Fitting a minibinder to a cyanobacterial thermonuclease family protein

A protein surface that mixes charged and nonpolar groups poses a problem of exchange. Covering a nonpolar side chain frees water and is usually favorable, but covering a polar group is costly unless the binder replaces the hydrogen bonds that water supplied. Here an 83-residue helical minibinder faced that problem on a thermonuclease family protein from Cyanophyceae. All structures and effects on binding below were estimates from structure prediction, not measurements.

Target sequence: MKISFVLIAMLLTSCQAAPRSIETGLVTRVTSGQTIEVRLNSQIQTVSLLGVEAPDPRQQPWANQAKQRLQELIEGQIVRLEFAPIESTSYRSALVWLDRAFVNEQLIEEGLVLVRSNVLSPYDDRLAHAQEKARILGQGIWNPSQPMRQTPTQFRTQAAS

Starting binder: SFLSRFKGRDRERVRKLFIVLEEAFRDGDEDVLKKLLPDEEDRKEFKAIMRAYENGEDADEEAYRFMKRVYAIHRHRFKQGEQ

Folding the sequences together gives this model.
Amino acid sequence: MKISFVLIAMLLTSCQAAPRSIETGLVTRVTSGQTIEVRLNSQIQTVSLLGVEAPDPRQQPWANQAKQRLQELIEGQIVRLEFAPIESTSYRSALVWLDRAFVNEQLIEEGLVLVRSNVLSPYDDRLAHAQEKARILGQGIWNPSQPMRQTPTQFRTQAAS
Amino acid sequence: SFLSRFKGRDRERVRKLFIVLEEAFRDGDEDVLKKLLPDEEDRKEFKAIMRAYENGEDADEEAYRFMKRVYAIHRHRFKQGEQ
């Protein structure tokens, strides 16, 4: 029956995953160059910036520079968060926007954080370009006079041995 | 295009450098242009090449010679960031 088939098809399509959500929230605290606390629906949630890798807290001065800049940009501001699909039970990750400013990209372009590999987002090419620009211009982490010589992952691995 | 005259890793590096310079030209970002092309004559030459392309002229030979020289100056920037 045409009606029964349409109802079954509609039910099957209604079971489709909703991999991404967009929410607006107040940034109450910046805890690192990649982690923020955001008030969402009267609850504070910890959110990681999708596609970035901030310096390890022990990698100074780069860790503090990244944190301070993110504080200047968005602490106390209302941001739009575009959340990644849940792949892990650990953390929520988001693309963060202040008005028209793409905060994740801006931190990378200023050389404050690295692009995180193997993150599947619609902005992967754009974030990679921002990092190449930061590297070519010698910004922050890429400053030839004071470079951050190890990625945060490399730093942690070497520190554990 | 002039990029095909560069080989291997140099082609990719020159492409990245050219995109940053071209973007700065389009945006009128003199700070980026001065940082990568501190010599005023190099900035004039690059802008002339960009204007030639905007006018539909074939400037590939000029672009090749220019980028070969400029890349040699900036090669160290790529070695620092590559693993």

Each step made two replacements in the template, the best binder so far, and compared the variant with it. The starting binder could not be placed on the target with confidence.

The first step combined K16L and E23D, and the variant came out behind in the prediction. Both positions lay in the binder's first helix, where one replacement removed a positive charge and the other shortened an acidic side chain. Neither binder had a reliable placement, so no contact could explain the difference.

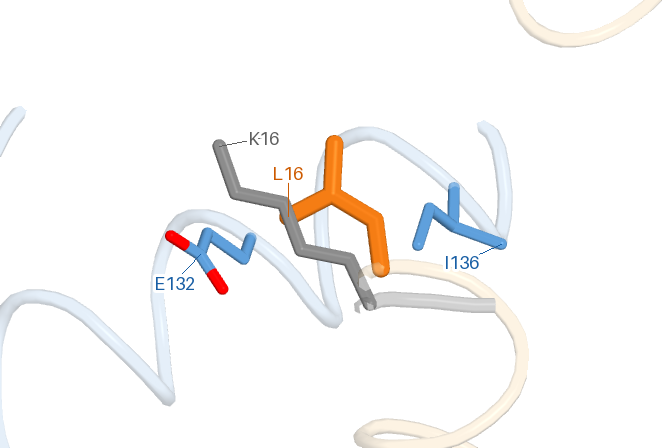
K16L near target E132 and I136, with the old side chain in gray, the new one in orange and target residues in blue. In every panel, a dashed line is a polar contact in that particular model; some don't hold up in repeat predictions, and the text doesn't count them.

With K16Y and R77W, predicted affinity decreased. Aromatic rings took the place of flexible, positively charged side chains in the first and fourth helices. Such rings offer broad surfaces for burial, but they did not settle the binder on the target.

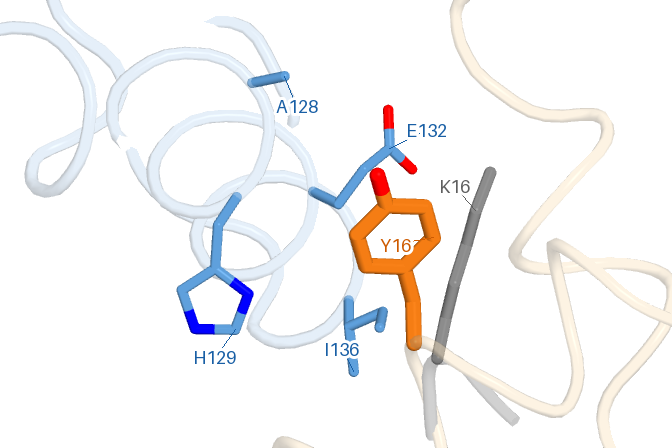
K16Y with target A128, H129, E132 and I136.

The pair L17F and L36W was predicted to bind more weakly. Leucines in the first and second helices became larger while staying hydrophobic. The binding mode remained uncertain, leaving open whether the added bulk was responsible.

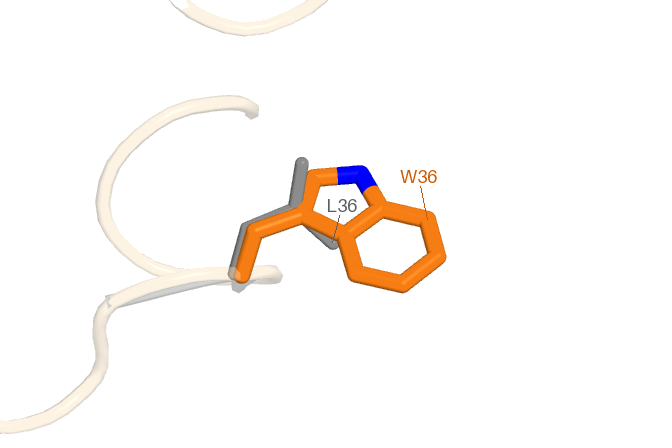
L36W, with the old binder laid onto the new pose and no target residue close enough to draw.

Next came L36Q with Q80N, which was predicted to be damaging. It put a polar amide in the second helix and shortened another in the loop that formed the binder's tail. Again there was no dependable interface to interpret.

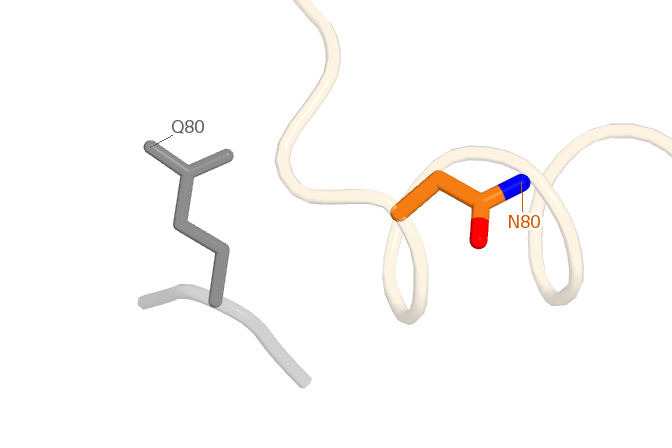
Q80N, with the old binder laid onto the new pose and no target residue within drawing range.

L17R and Q80A left predicted affinity about the same. The first helix gained a charge and the tail lost an amide. Since neither binder was convincingly docked, the tie said little about what these positions could accept.

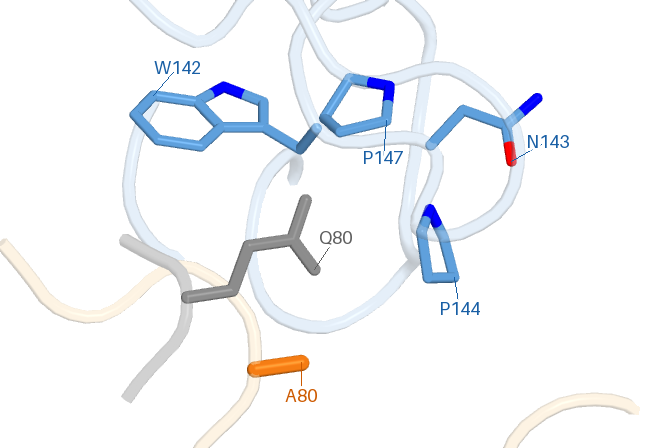
Q80A beside target W142, N143, P144 and P147.

The variant carrying E23P and L36Q fell behind in the prediction. Proline lacks the backbone NH that a helix uses for hydrogen bonding and may have disturbed the first helix. However, L36Q had already appeared in a weaker variant, and the placement stayed unresolved.

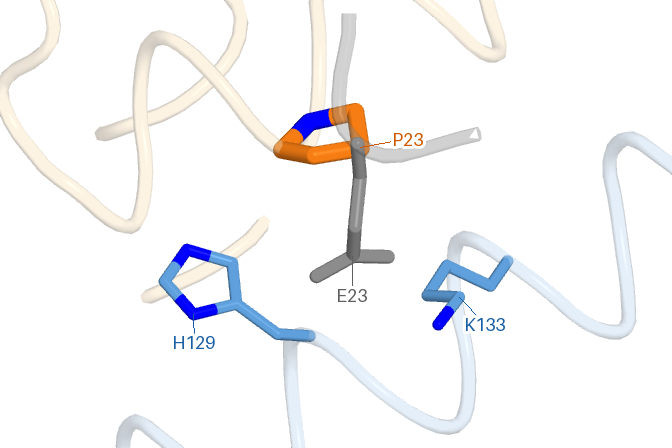
E23P near target H129 and K133.

Predicted affinity also decreased with E23N and R77I. A neutral amide replaced the acid in the first helix, and a branched hydrocarbon replaced the arginine in the fourth. With no trustworthy complex, the loss could not be traced to either.

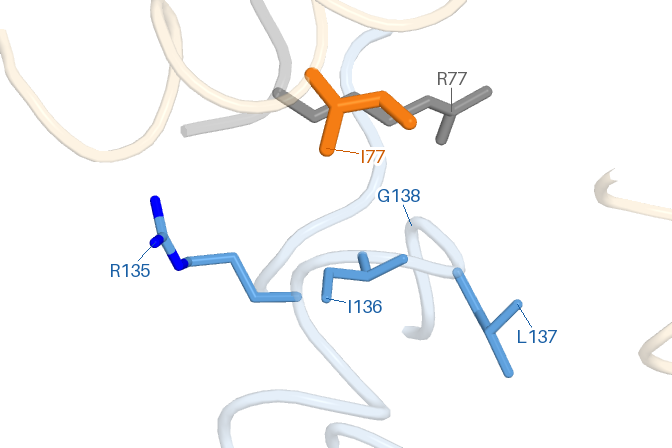
R77I with target R135, I136, L137 and G138.

K35E together with L36V was predicted to bind more weakly. These neighbors in the second helix underwent a charge reversal and a reduction in size. Valine is less suited to helices than leucine, but the still uncertain structure offered no explanation.

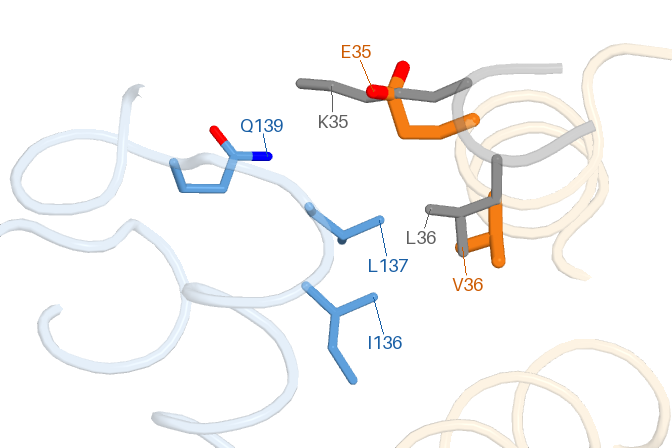
K35E and L36V near target I136, L137 and Q139.

I19E and E23F made no clear difference to predicted binding. Contacts could now be read, however: both new side chains in the first helix lay against target H129, whose flat ring can accommodate polar or aromatic neighbors. This brought no net advantage, and the starting binder remained the template.

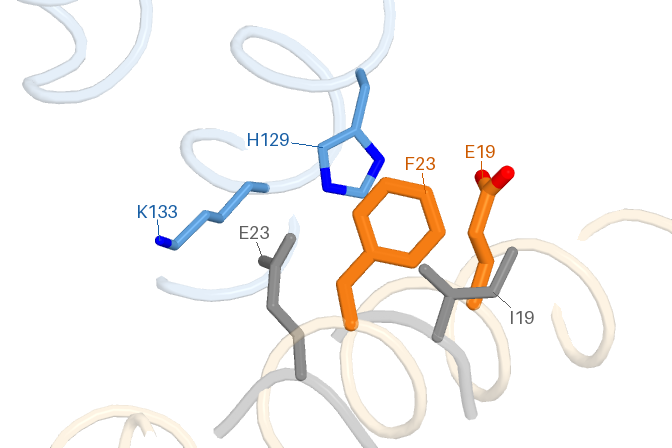
I19E and E23F with target H129 and K133.

With K35T and F78L, predicted affinity increased. Where the template had lacked a defined interface, binder T35 in the second helix now rested on target L137. Binder L78 in the fourth helix met target I136 and made a backbone hydrogen bond to R135. Threonine is short, uncharged and carries a methyl group, so it plausibly suited a leucine neighbor better than lysine had, though its effect was not separated from that of F78L. This variant became the template.

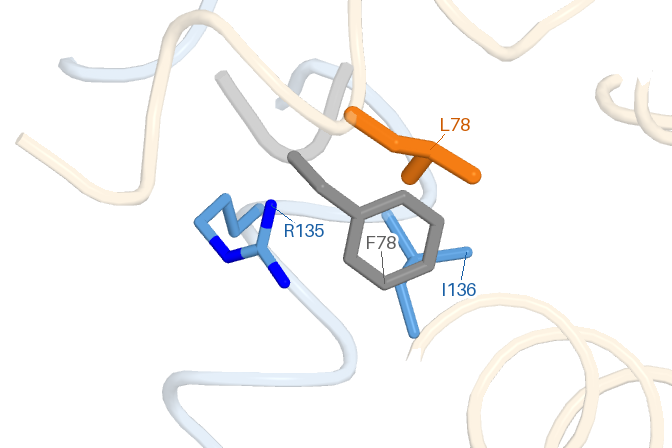
F78L beside target R135 and I136.

L36W and E82F were predicted to be severely damaging. Binder L36 had been seated against target I136 and L137, whereas E82 in the tail only grazed R135. After the replacements, the binder no longer had a credible position on the target. Disruption of the fit at position 36 seemed the likelier cause, consistent with the earlier weaker variants carrying tryptophan, glutamine or valine there, but a role for E82F could not be excluded.

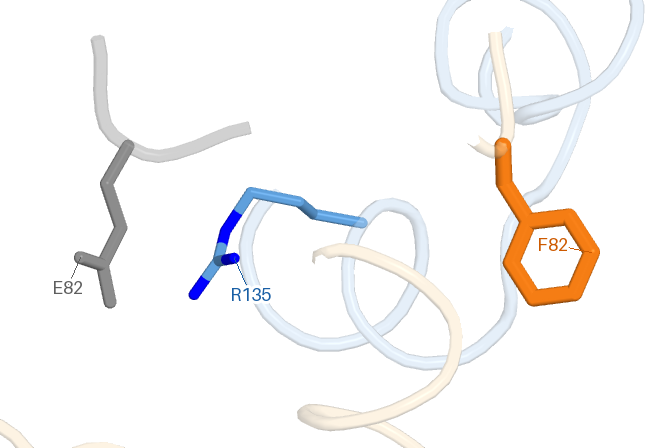
E82F near target R135, with the variant laid onto the earlier design's pose.

The combination of R11Q and H74Y came out ahead in the prediction. Position 11 in the first helix had no lasting contact with the target before or after, and Y74 in the fourth only brushed target I136, which histidine had not steadily reached. Binder R77 gained packing on I136. Meanwhile, binder K16 lost its salt bridge to target E132, V20 lost its contact with I136, and L78 lost its backbone hydrogen bond to R135. The contacts did not readily explain the gain. Both replacements were carried forward.

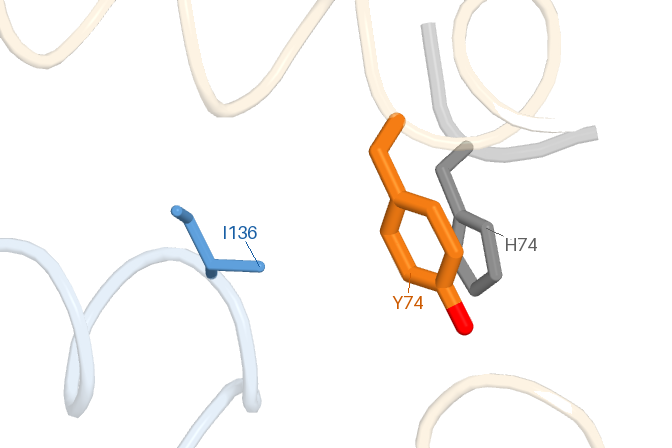
H74Y next to target I136.

Predicted affinity dropped sharply with E23Y and D29N. Binder E23 had both packed against target H129 and hydrogen-bonded to it, and tyrosine kept only the packing. Loop position 29 stayed in marginal contact with target K133. Binder L17 and V20 gained contacts with I136, but these did not compensate. The lost hydrogen bond may have mattered, as may the removal of negative charge near a lysine. The earlier tie involving E23F was no direct test of this, since it began from an undocked template and added a glutamate at position 19.

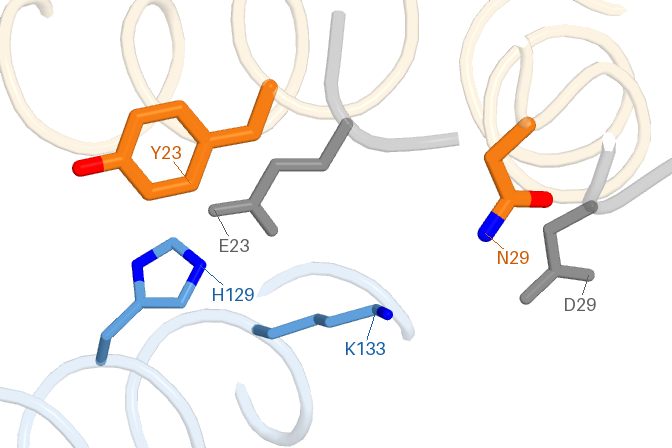
E23Y and D29N with target H129 and K133.

The variant with L78F and G81F was predicted to bind much more tightly. Binder G81, having no side chain, had merely skimmed target E132 and R135. Phenylalanine at this tail position nestled among target loop residues L114, I141, W142, M148, R149, Q150 and T151. The restored F78 covered R135 as well as I136. In addition, binder Q80 gained a hydrogen bond to the backbone of target I141, and L17 and V20 packed on I136. Filling a partly hydrophobic pocket was the most plausible source of the gain, although the two replacements were not tested apart. The variant became the new template.

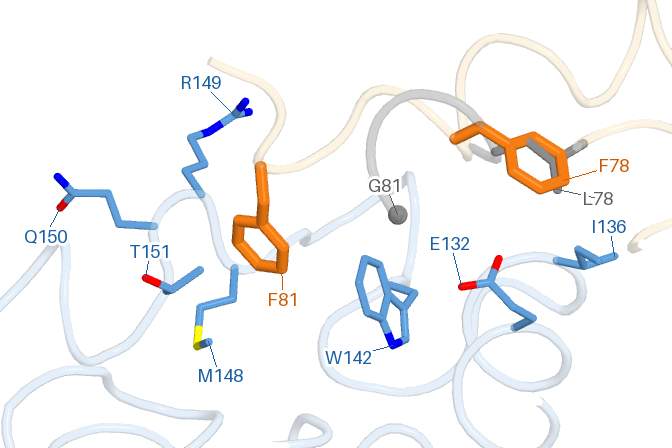
G81F and L78F with target E132, I136, W142 and M148 through T151, the old binder laid onto the new pose.

V32I and F81L were predicted to be tolerated, with affinity about unchanged. Isoleucine in the second helix lay on target L137, as valine had. L81 retained target L114, W142, R149 and Q150 but did not reach I141, M148 or T151, and binder F78 lost touch with R135. Binder Q80 traded its hydrogen bonds to the backbone of I141 and M148 for one to the backbone of W142 and a backbone hydrogen bond with R135. The pocket apparently accepted a smaller hydrophobic group, perhaps helped by this rearrangement or by I32. The template was kept.

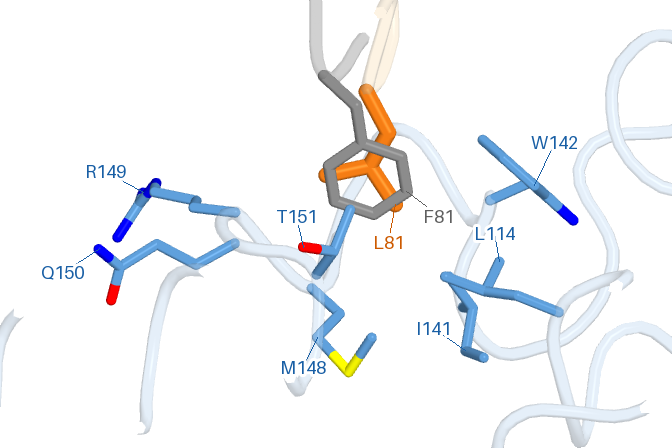
F81L among target L114, I141, W142 and M148 through T151.

V32Y with Q80V came out far behind in the prediction. Binder Q80 had packed on target W142 while hydrogen-bonding to the backbone of I141 and M148. Valine touched W142 and P147, but its side chain could form no such bonds, which probably left the loop's polar groups less well satisfied. Y32 still met target L137, yet its bulk may have shifted the binder: L36 lost contact with target I136 and R77 with P144, while Y74 gained packing on I136.

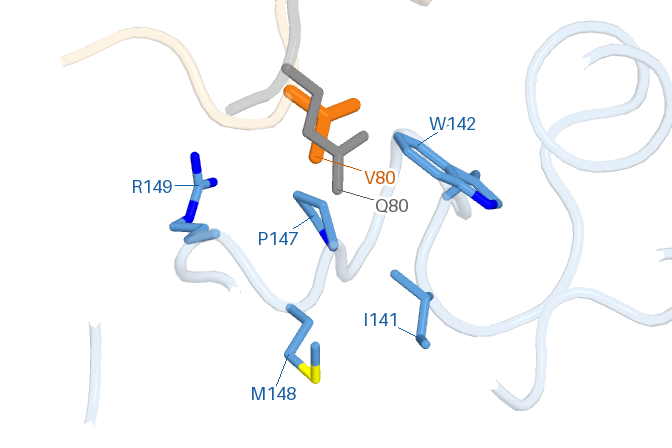
Q80V with target I141, W142, P147, M148 and R149.

A large decrease in predicted affinity followed E23S and F78I. The short serine made no steady contact where glutamate had bonded to target H129. I78 kept I136 and made a backbone hydrogen bond to target R135, but no longer packed on that arginine. Nearby, binder Q80 lost its bonds to the I141 and M148 backbone and its contact with W142, although F81 picked up P147. Separate parts of the interface thus seemed to weaken together, and their shares of the loss were unknown.

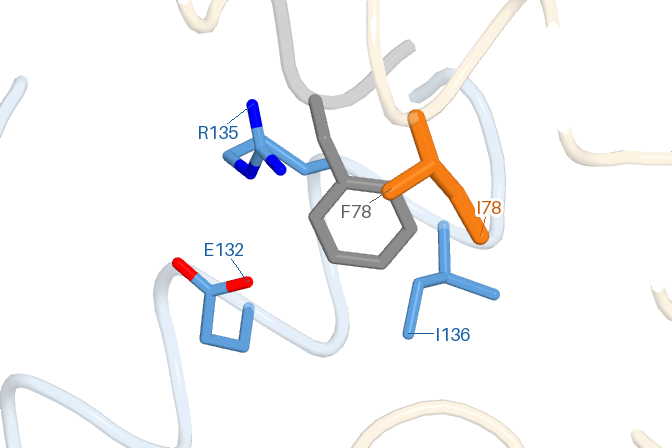
F78I near target E132, R135 and I136.

R77Y and F81L gave a binder predicted to bind far more weakly. Binder R77 had hydrogen-bonded to the backbone of target I136 and packed on P144. Tyrosine lay against I136, G138 and P144 but lost the bond. L81 made the same reduced contacts as before, Q80 again changed partners, and binder L17 and F78 lost touch with I136 and R135, respectively. Because F81L had been tolerated alongside V32I, R77Y was the likelier cause. Arginine's long reach and hydrogen bond donors probably suited the backbone at the end of the target helix better than a rigid ring did.

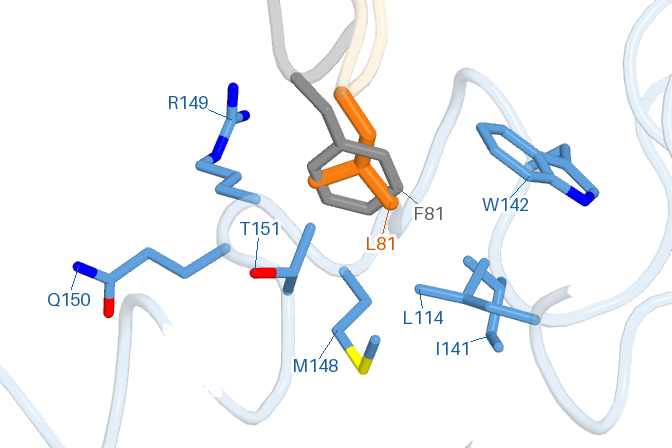
F81L with target L114, I141, W142, M148, R149, Q150 and T151.

The best design overall was the template obtained with L78F and G81F. It differed from the start by R11Q, K35T, H74Y and G81F, with position 78 back at phenylalanine. It came out far ahead of the starting binder in the prediction, and its interface was modelled with confidence.

Best binder: SFLSRFKGRDQERVRKLFIVLEEAFRDGDEDVLKTLLPDEEDRKEFKAIMRAYENGEDADEEAYRFMKRVYAIYRHRFKQFEQ

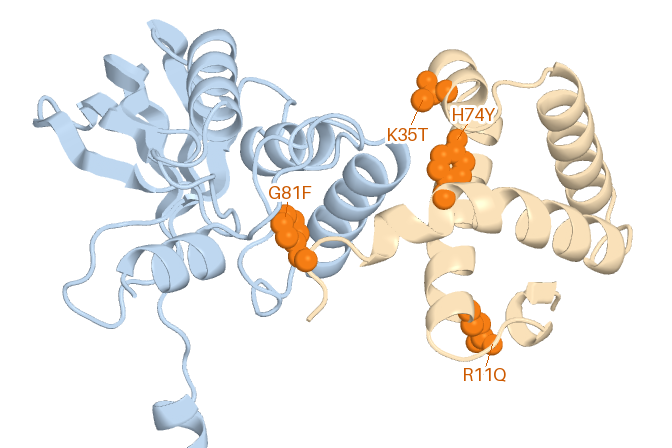
The whole complex, with the target in pale blue, the binder in pale orange and side chains that differ from the start as orange spheres.

The predictions favored a binder that covered the target helix around I136 and L137 while anchoring its tail in the adjacent loops. Binder L17, V20, V32, T35, L36 and F78 supplied compact, largely nonpolar cover for that helix, with K16 resting on target E132. The pocket beside target L114 and W142 favored a hydrophobic side chain at binder position 81, either phenylalanine or, alongside V32I, leucine. Around these contacts, the predictions favored long polar side chains: binder E23 for target H129, R77 for the backbone of I136, and Q80 for the loop backbone at I141 and M148.

Although every replacement was tested with a partner, the predictions argued against moving away from leucine at binder position 36, placing a bulky ring at 32, or using isoleucine at 78. They also disfavored giving up the hydrogen bonds at 23, 77 and 80, even when the new side chain still packed against the target.